Fitting a nanobody to the helices of archaeal prefoldin subunit beta

How do you grip a helical surface where greasy side chains sit among charged ones? This site on archaeal prefoldin subunit beta mixes leucine, methionine and valine with glutamate, lysine and arginine, so a binder has to cover the hydrocarbon without stranding the charges.

The target sequence: MVELNLTPHLQEKLEQAQKLQGELEVIVAQRYQLEVSLKEVEKSLEELEKVGDDAPIYKHVGSILVRAKSKDEVKKELEEKKEMLELRIKAVQRQQELLQKKYEEIQREFAAAYGGGAVSG

The starting nanobody: EVQLVESGGGLVQPGGSLRLSCTTSTSLSDLFRTGWYRQAPGKQRELVASILRRGRTDYADSMKGRFTISRDNARNTVFLEMNNLTTEDTAVYYCNALEPGPFGEYYNYWGQGTQVTVSS

Here is the predicted structure of the unmutated complex.
Amino acid sequence: MVELNLTPHLQEKLEQAQKLQGELEVIVAQRYQLEVSLKEVEKSLEELEKVGDDAPIYKHVGSILVRAKSKDEVKKELEEKKEMLELRIKAVQRQQELLQKKYEEIQREFAAAYGGGAVSG
Amino acid sequence: EVQLVESGGGLVQPGGSLRLSCTTSTSLSDLFRTGWYRQAPGKQRELVASILRRGRTDYADSMKGRFTISRDNARNTVFLEMNNLTTEDTAVYYCNALEPGPFGEYYNYWGQGTQVTVSS
Repeated sequence: MVELNLTPHLQEKLEQAQKLQGELEVIVAQRYQLEVSLKEVEKSLEELEKVGDDAPIYKHVGSILVRAKSKDEVKKELEEKKEMLELRIKAVQRQQELLQKKYEEIQREFAAAYGGGAVSG
Repeated sequence: EVQLVESGGGLVQPGGSLRLSCTTSTSLSDLFRTGWYRQAPGKQRELVASILRRGRTDYADSMKGRFTISRDNARNTVFLEMNNLTTEDTAVYYCNALEPGPFGEYYNYWGQGTQVTVSS
């Protein structure tokens, strides 16, 4: 533990930095999860394009497989899921950038308080 | 925060037509769905029509054939063309937009509403 000589102001900033780091970890994990899901949807759309219009297509409904009504119906569902994922990834990216800027501001406050070279990002 | 501003409401005779407009403060391409709801006196707010980011439209059964939703992405504007109006169409019409958040949440935005009155 190396915080014994912090002023009350800098101690408060350290606590804020720790909270921001936790929030950043959560948002980065969410971004990864969404990006994986998007790649899966994109792959599904790619494979669906190879399937003939009359070929049987099955989709999961909970724990069972149900034959899809048509290739076009499945394509529409996947395209809507892709659109939703793309918009969520945009939202996650904006929040990640905001949190990272806040964290960097605190790093600059520590660098200013310790006379340069004390903190690096 | 997405702001929605409706216009085009007013008084019209039965059999008449109106076009409502809703201008959004953000690009329509950042919204998953935009649309129109209405609320008549003493009734719950109900869907009239919606349009998805990719262009698919959906209408309440009672509005099919009389109402048309459309949009102009360049002007961030969604339209509702209402034809063959009856007194039962009298209501406050609200613009609505749906924006997905990062963790599965949805942000619903509502305009202030524009009054449509069908009366002889």

Numbering runs sequentially along each chain, with no antibody scheme. Initially, the binder's CDR1 loop lies near target M84, L87 and K90, CDR2 faces the acidic E80, E83 and E86, and CDR3 reaches across R88 toward V26, I27 and Q30. All structures and outcomes here are computed rather than measured, and real binding may differ. Mutations are always in the binder, and each mutant is compared with the baseline, the best design so far.

Mutant 1. Problem: G101 hydrogen-bonds through its backbone to target R88, which G104 only grazes. Is G101I with G104R beneficial, detrimental or neutral? Solution: Strongly detrimental, by prediction, so the baseline stands. No reliable bound arrangement emerges. The loop may need glycine's compactness, or the added arginine may repel target R88, but neither mutation can be singled out.

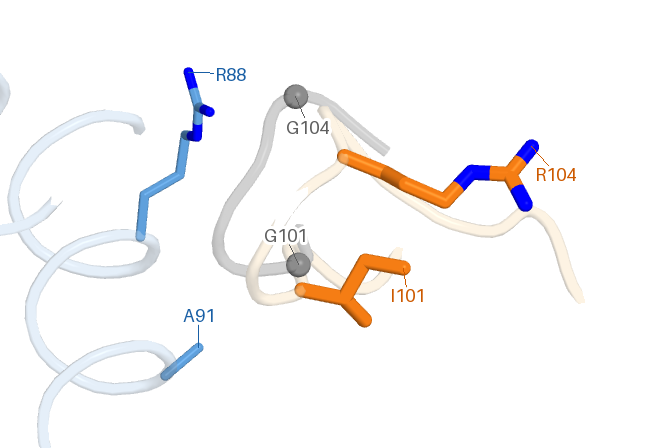
G101I and G104R near target R88 and A91, with old side chains gray, new ones orange and target residues blue. The close-ups each come from a single predicted structure, whose polar contacts are dashed; the text follows the consensus of the predictions, so the two can differ.

Mutant 2. Problem: R54 makes only glancing contact with target E79. Should R54S go into affinity maturation? Solution: Yes; it is predicted to boost binding and joins the baseline. Serine settles against target E83, while binder R53 stops packing there but keeps its salt bridge. A small side chain probably fits this spot more comfortably.

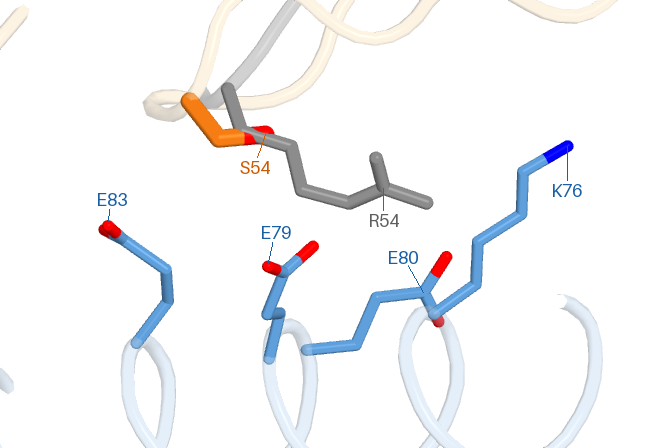
R54S with target K76, E79, E80 and E83.

Mutant 3. Problem: L52 rests on target E80, while P102 covers target A91 and V92 and makes a backbone hydrogen bond to Q30. Do L52D and P102M leave binding better or worse? Solution: Worse, in the model, and both are dropped. Methionine adds target I27 and Q95, but aspartate lands beside target E80 and E83. Binder R53 loses its E83 salt bridge, and binder R56 switches from E80 to E83. Charge repulsion is a plausible cause, though it is not isolated.

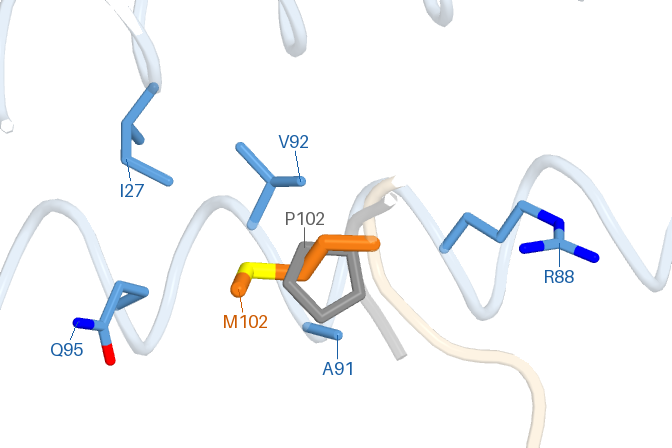
P102M with target I27, R88, A91, V92 and Q95.

Mutant 4. Problem: R53 forms salt bridges with target E83 and E86, leans on L87 and sits near the like-charged K90. What does R53N do to affinity? Solution: It reduces predicted affinity, so arginine stays. Asparagine hydrogen-bonds to target E83 but gives up the salt bridges and the L87 contact, apparently a poor trade.

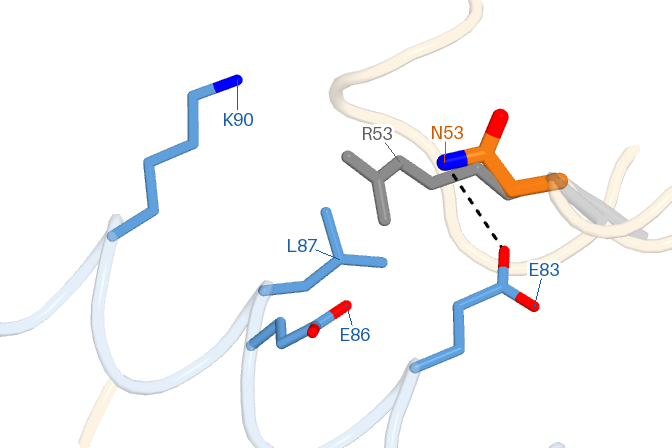
R53N with target E83, E86, L87 and K90.

Mutant 5. Problem: S29 just brushes target L87 and K90. Would S29N compromise the binder's hold? Solution: Unlikely; the modelled hold stays about the same, and the baseline keeps serine. Asparagine is equally peripheral, which probably explains the indifference.

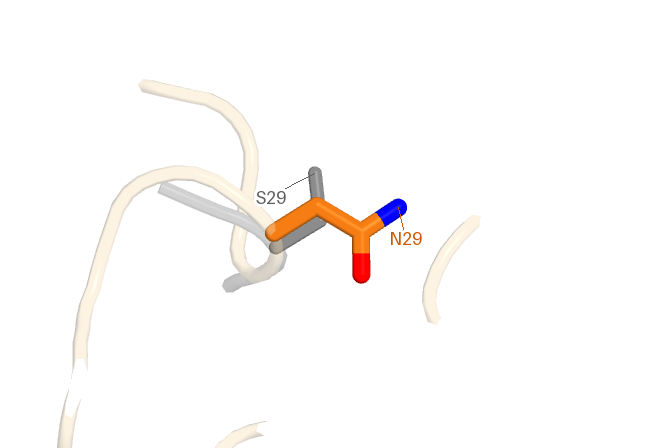
S29N, with no target residue close enough to draw.

Mutant 6. Problem: F32 lies against target E83, M84 and L87, L52 against target E80, and S54 against target E83. Are F32Y, L52I and S54T together positive, negative or null for affinity? Solution: Strongly negative, the prediction says, and none is kept. Threonine retains its contact, but tyrosine loses target E83, isoleucine hardly reaches E80, and binder G104 loses a backbone hydrogen bond to target R88. Several small shape mismatches may add up.

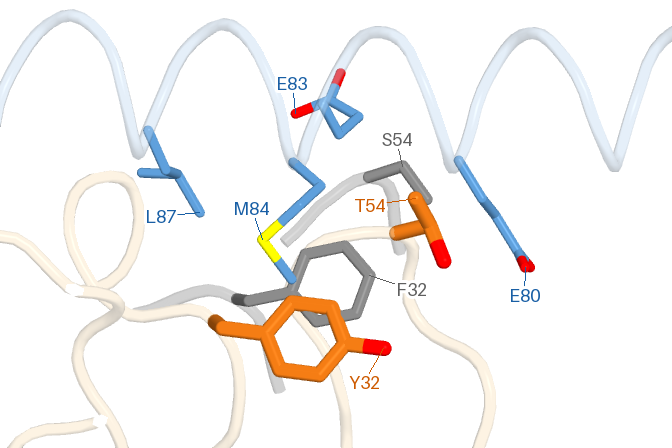
F32Y and S54T with target E80, E83, M84 and L87.

Mutant 7. Problem: R53 pairs with target E83 and E86 and touches L87. Which label suits R53K: beneficial, detrimental or neutral? Solution: Detrimental, as computed, leaving the baseline unchanged. Lysine lies along target E83 and L87 but forms neither salt bridge. Positive charge alone seems unable to reproduce arginine's reach and geometry.

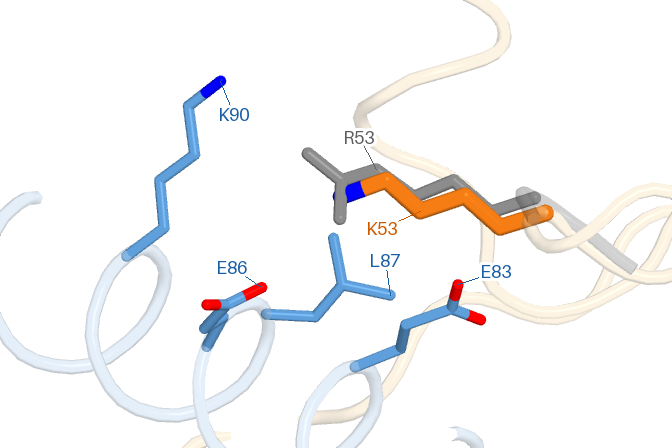
R53K with target E83, E86, L87 and K90.

Mutant 8. Problem: D30 forms a salt bridge with target K90, F32 covers target E83, M84 and L87, and Y106 touches target M84. Should D30W, F32R and Y106M go forward? Solution: Optional; predicted binding seems unaffected, and they are left out. Tryptophan rests on target R94, while arginine and methionine both meet M84. The backbone hydrogen bond to target R88 passes from binder G101 to P102. Gains may offset losses, so no single mutation is shown to be harmless.

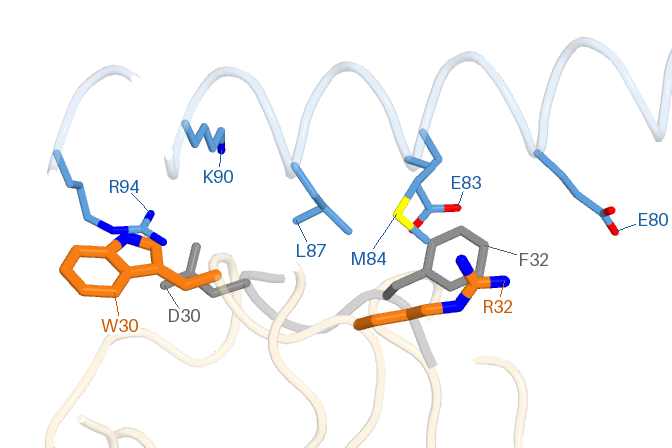
F32R and D30W with target E80, E83, M84, L87, K90 and R94.

Mutant 9. Problem: R56 pairs with target E80 and lies against K76, while P100 nestles among target M84, L87 and R88. Is binding better or worse with R56Y and P100E? Solution: Far worse, by prediction, and the baseline holds. The model cannot place this binder with confidence. Removing a salt-bridging arginine and putting a carboxylate against hydrophobic residues could each contribute.

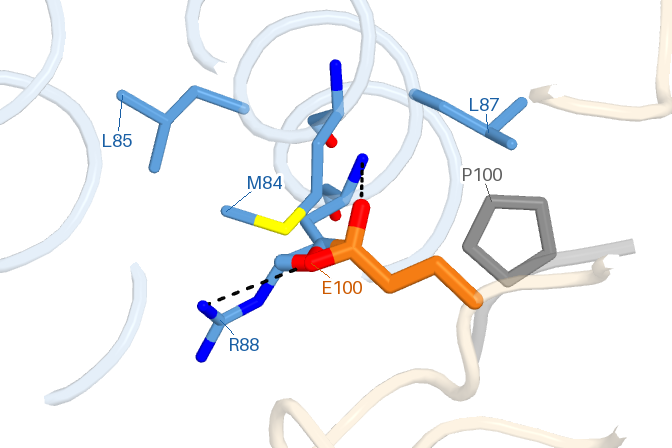
P100E with target M84, L85, L87 and R88.

Mutant 10. Problem: P102 contacts target Q30, A91 and V92, and Y106 contacts target M84. What do P102L and Y106W do to affinity? Solution: They sharply reduce computed affinity and are discarded. Both replacements keep those contacts, and leucine adds target Q95. However, binder F32 loses target L87 and binder P100 loses target M84, suggesting that extra bulk disturbs the central packing.

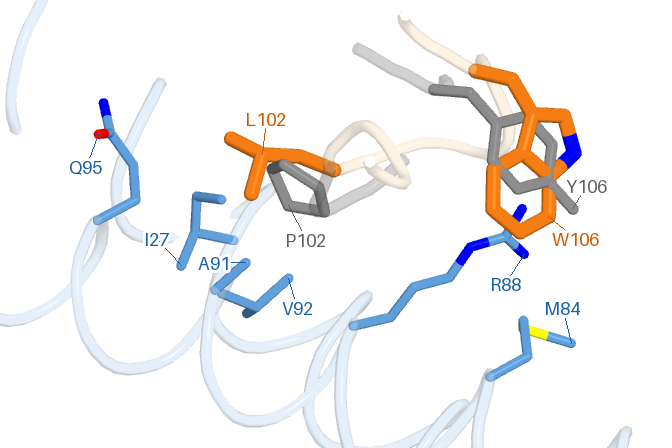
P102L and Y106W with target I27, M84, R88, A91, V92 and Q95.

Mutant 11. Problem: F32 spans target E83, M84 and L87. Would F32M compromise the hold? Solution: Yes, severely, according to the model, so it is not adopted. Methionine keeps target M84 and L87 but loses E83, and binder E105 loses its backbone hydrogen bond to target R88. A flexible, unbranched chain may support this patch poorly when nothing else changes.

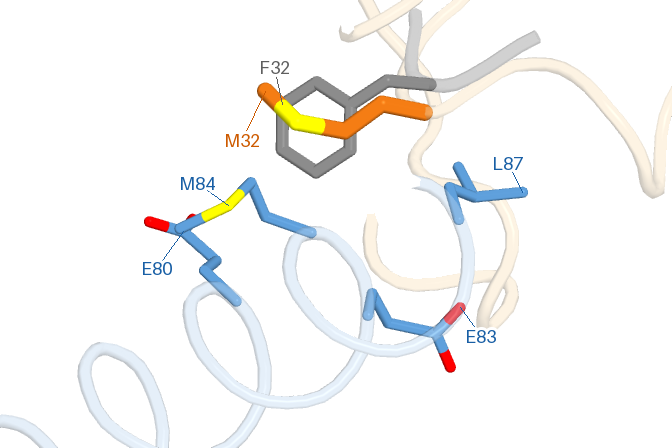
F32M with target E80, E83, M84 and L87.

Mutant 12. Problem: F32 sits on target E83, M84 and L87, L52 on target E80, and Y106 on target M84. Do F32L, L52R and Y106N rate as positive, negative or null? Solution: Positive for predicted affinity, and all three enter the baseline. Leucine preserves phenylalanine's contacts, arginine lies against target E80, and asparagine hydrogen-bonds to target R88, although binder R53 loses its salt bridge to target E83. Better polar matching around intact packing may explain the gain, but the credit belongs to the set.

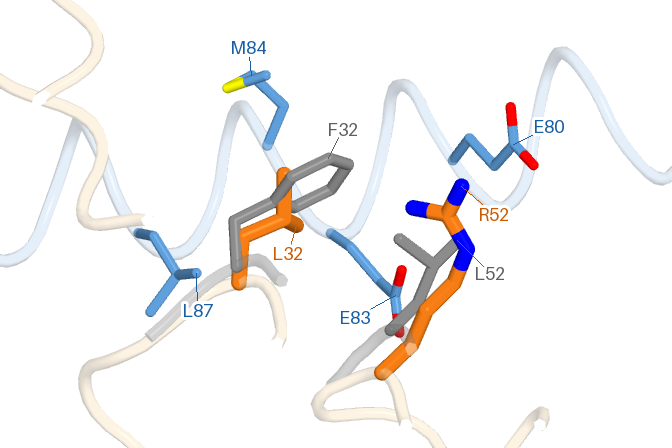
F32L and L52R with target E80, E83, M84 and L87.

Mutant 13. Problem: R53 now pairs with target E86, touches L87 and remains near K90, while G104 skims target R88. Is R53I with G104Q beneficial, detrimental or neutral? Solution: Beneficial, in the prediction, giving a new baseline. Isoleucine fits against target E83 and L87. Glutamine scarcely meets target R88, but binder F103 gains a backbone hydrogen bond to it. Isoleucine may help by covering target L87, unlike asparagine, without carrying a positive charge toward K90, unlike lysine. Binder R52 may also make the old charge dispensable, and G104Q could share the credit.

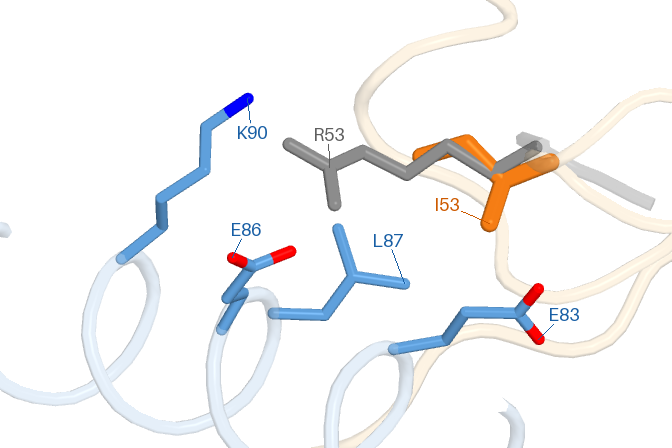
R53I with target E83, E86, L87 and K90.

Mutant 14. Problem: The backbone of G101 hydrogen-bonds to target R88. Does G101L belong in affinity maturation? Solution: No; it is expected to undermine binding, so glycine stays. Leucine keeps that bond, but binder P102 and F103 lose theirs to target Q30 and R88, respectively. A bulky side chain here probably distorts the loop.

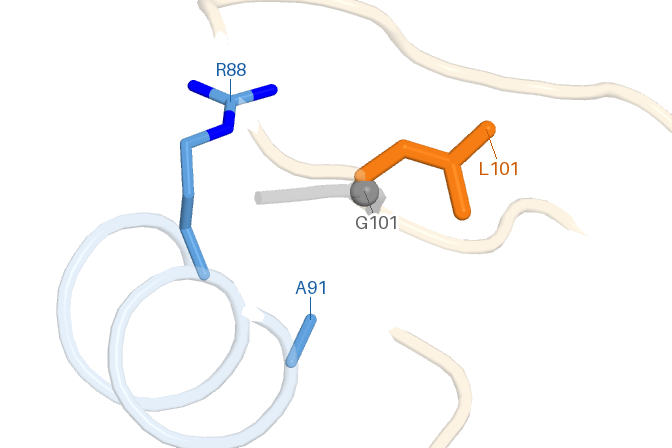
G101L with target R88 and A91.

Mutant 15. Problem: N106 hydrogen-bonds to target R88. Does N106E leave binding better or worse? Solution: Neither; predicted binding looks about equal, and asparagine remains. Glutamate forms a salt bridge with target R88, but the cost of stripping water from the charges may cancel the benefit.

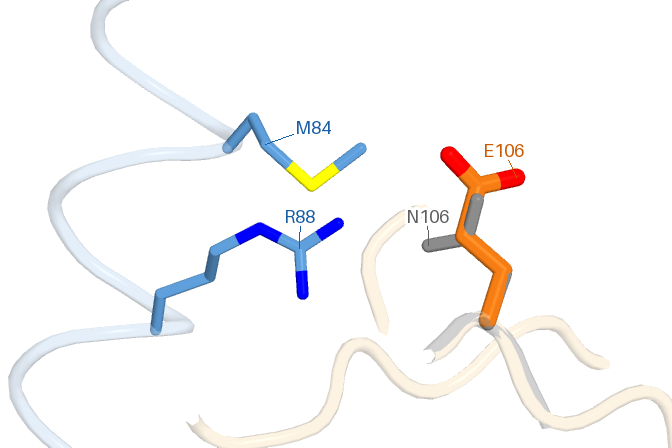
N106E with target M84 and R88.

The best design overall is mutant 13, carrying F32L, L52R, R53I, R54S, G104Q and Y106N. It is predicted to bind far better than the starting nanobody, with moderate confidence in its modelled interface.

Its sequence: EVQLVESGGGLVQPGGSLRLSCTTSTSLSDLLRTGWYRQAPGKQRELVASIRISGRTDYADSMKGRFTISRDNARNTVFLEMNNLTTEDTAVYYCNALEPGPFQENYNYWGQGTQVTVSS

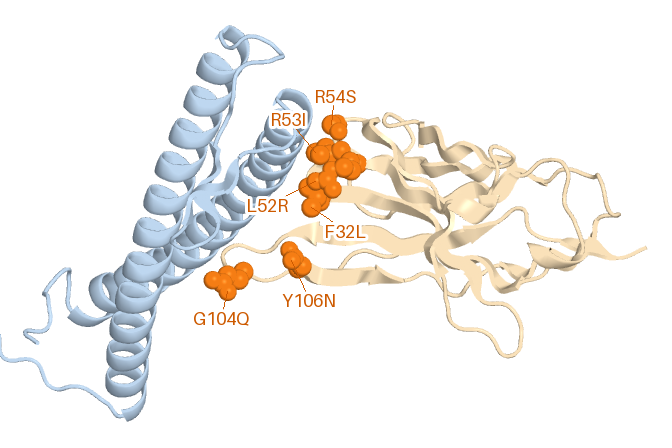
The final complex, with the target pale blue, the binder pale orange and side chains that differ from the start as orange spheres.

So what does this target want? The predictions favor snug hydrophobic cover over target M84 and L87, supplied by binder L32, I53 and P100, with binder P102 on target A91 and V92 and binder F103 on target V26 and I27.

Around that core they favor complementary polar groups. Binder R52 and R56 meet the acidic patch of target E79, E80 and E83, a small serine at 54 hydrogen-bonds to target E83, and binder D30 pairs with target K90 and R94. Target R88 is held by the CDR3 backbone at 101, 103 and 105, plus asparagine or glutamate at 106.

The predictions argue against bulk at binder position 101, methionine at 32, and asparagine or lysine at 53. More tentatively, since these appear only in combinations, they discourage acids at 52 or 100 and enlarging 102 and 106 together.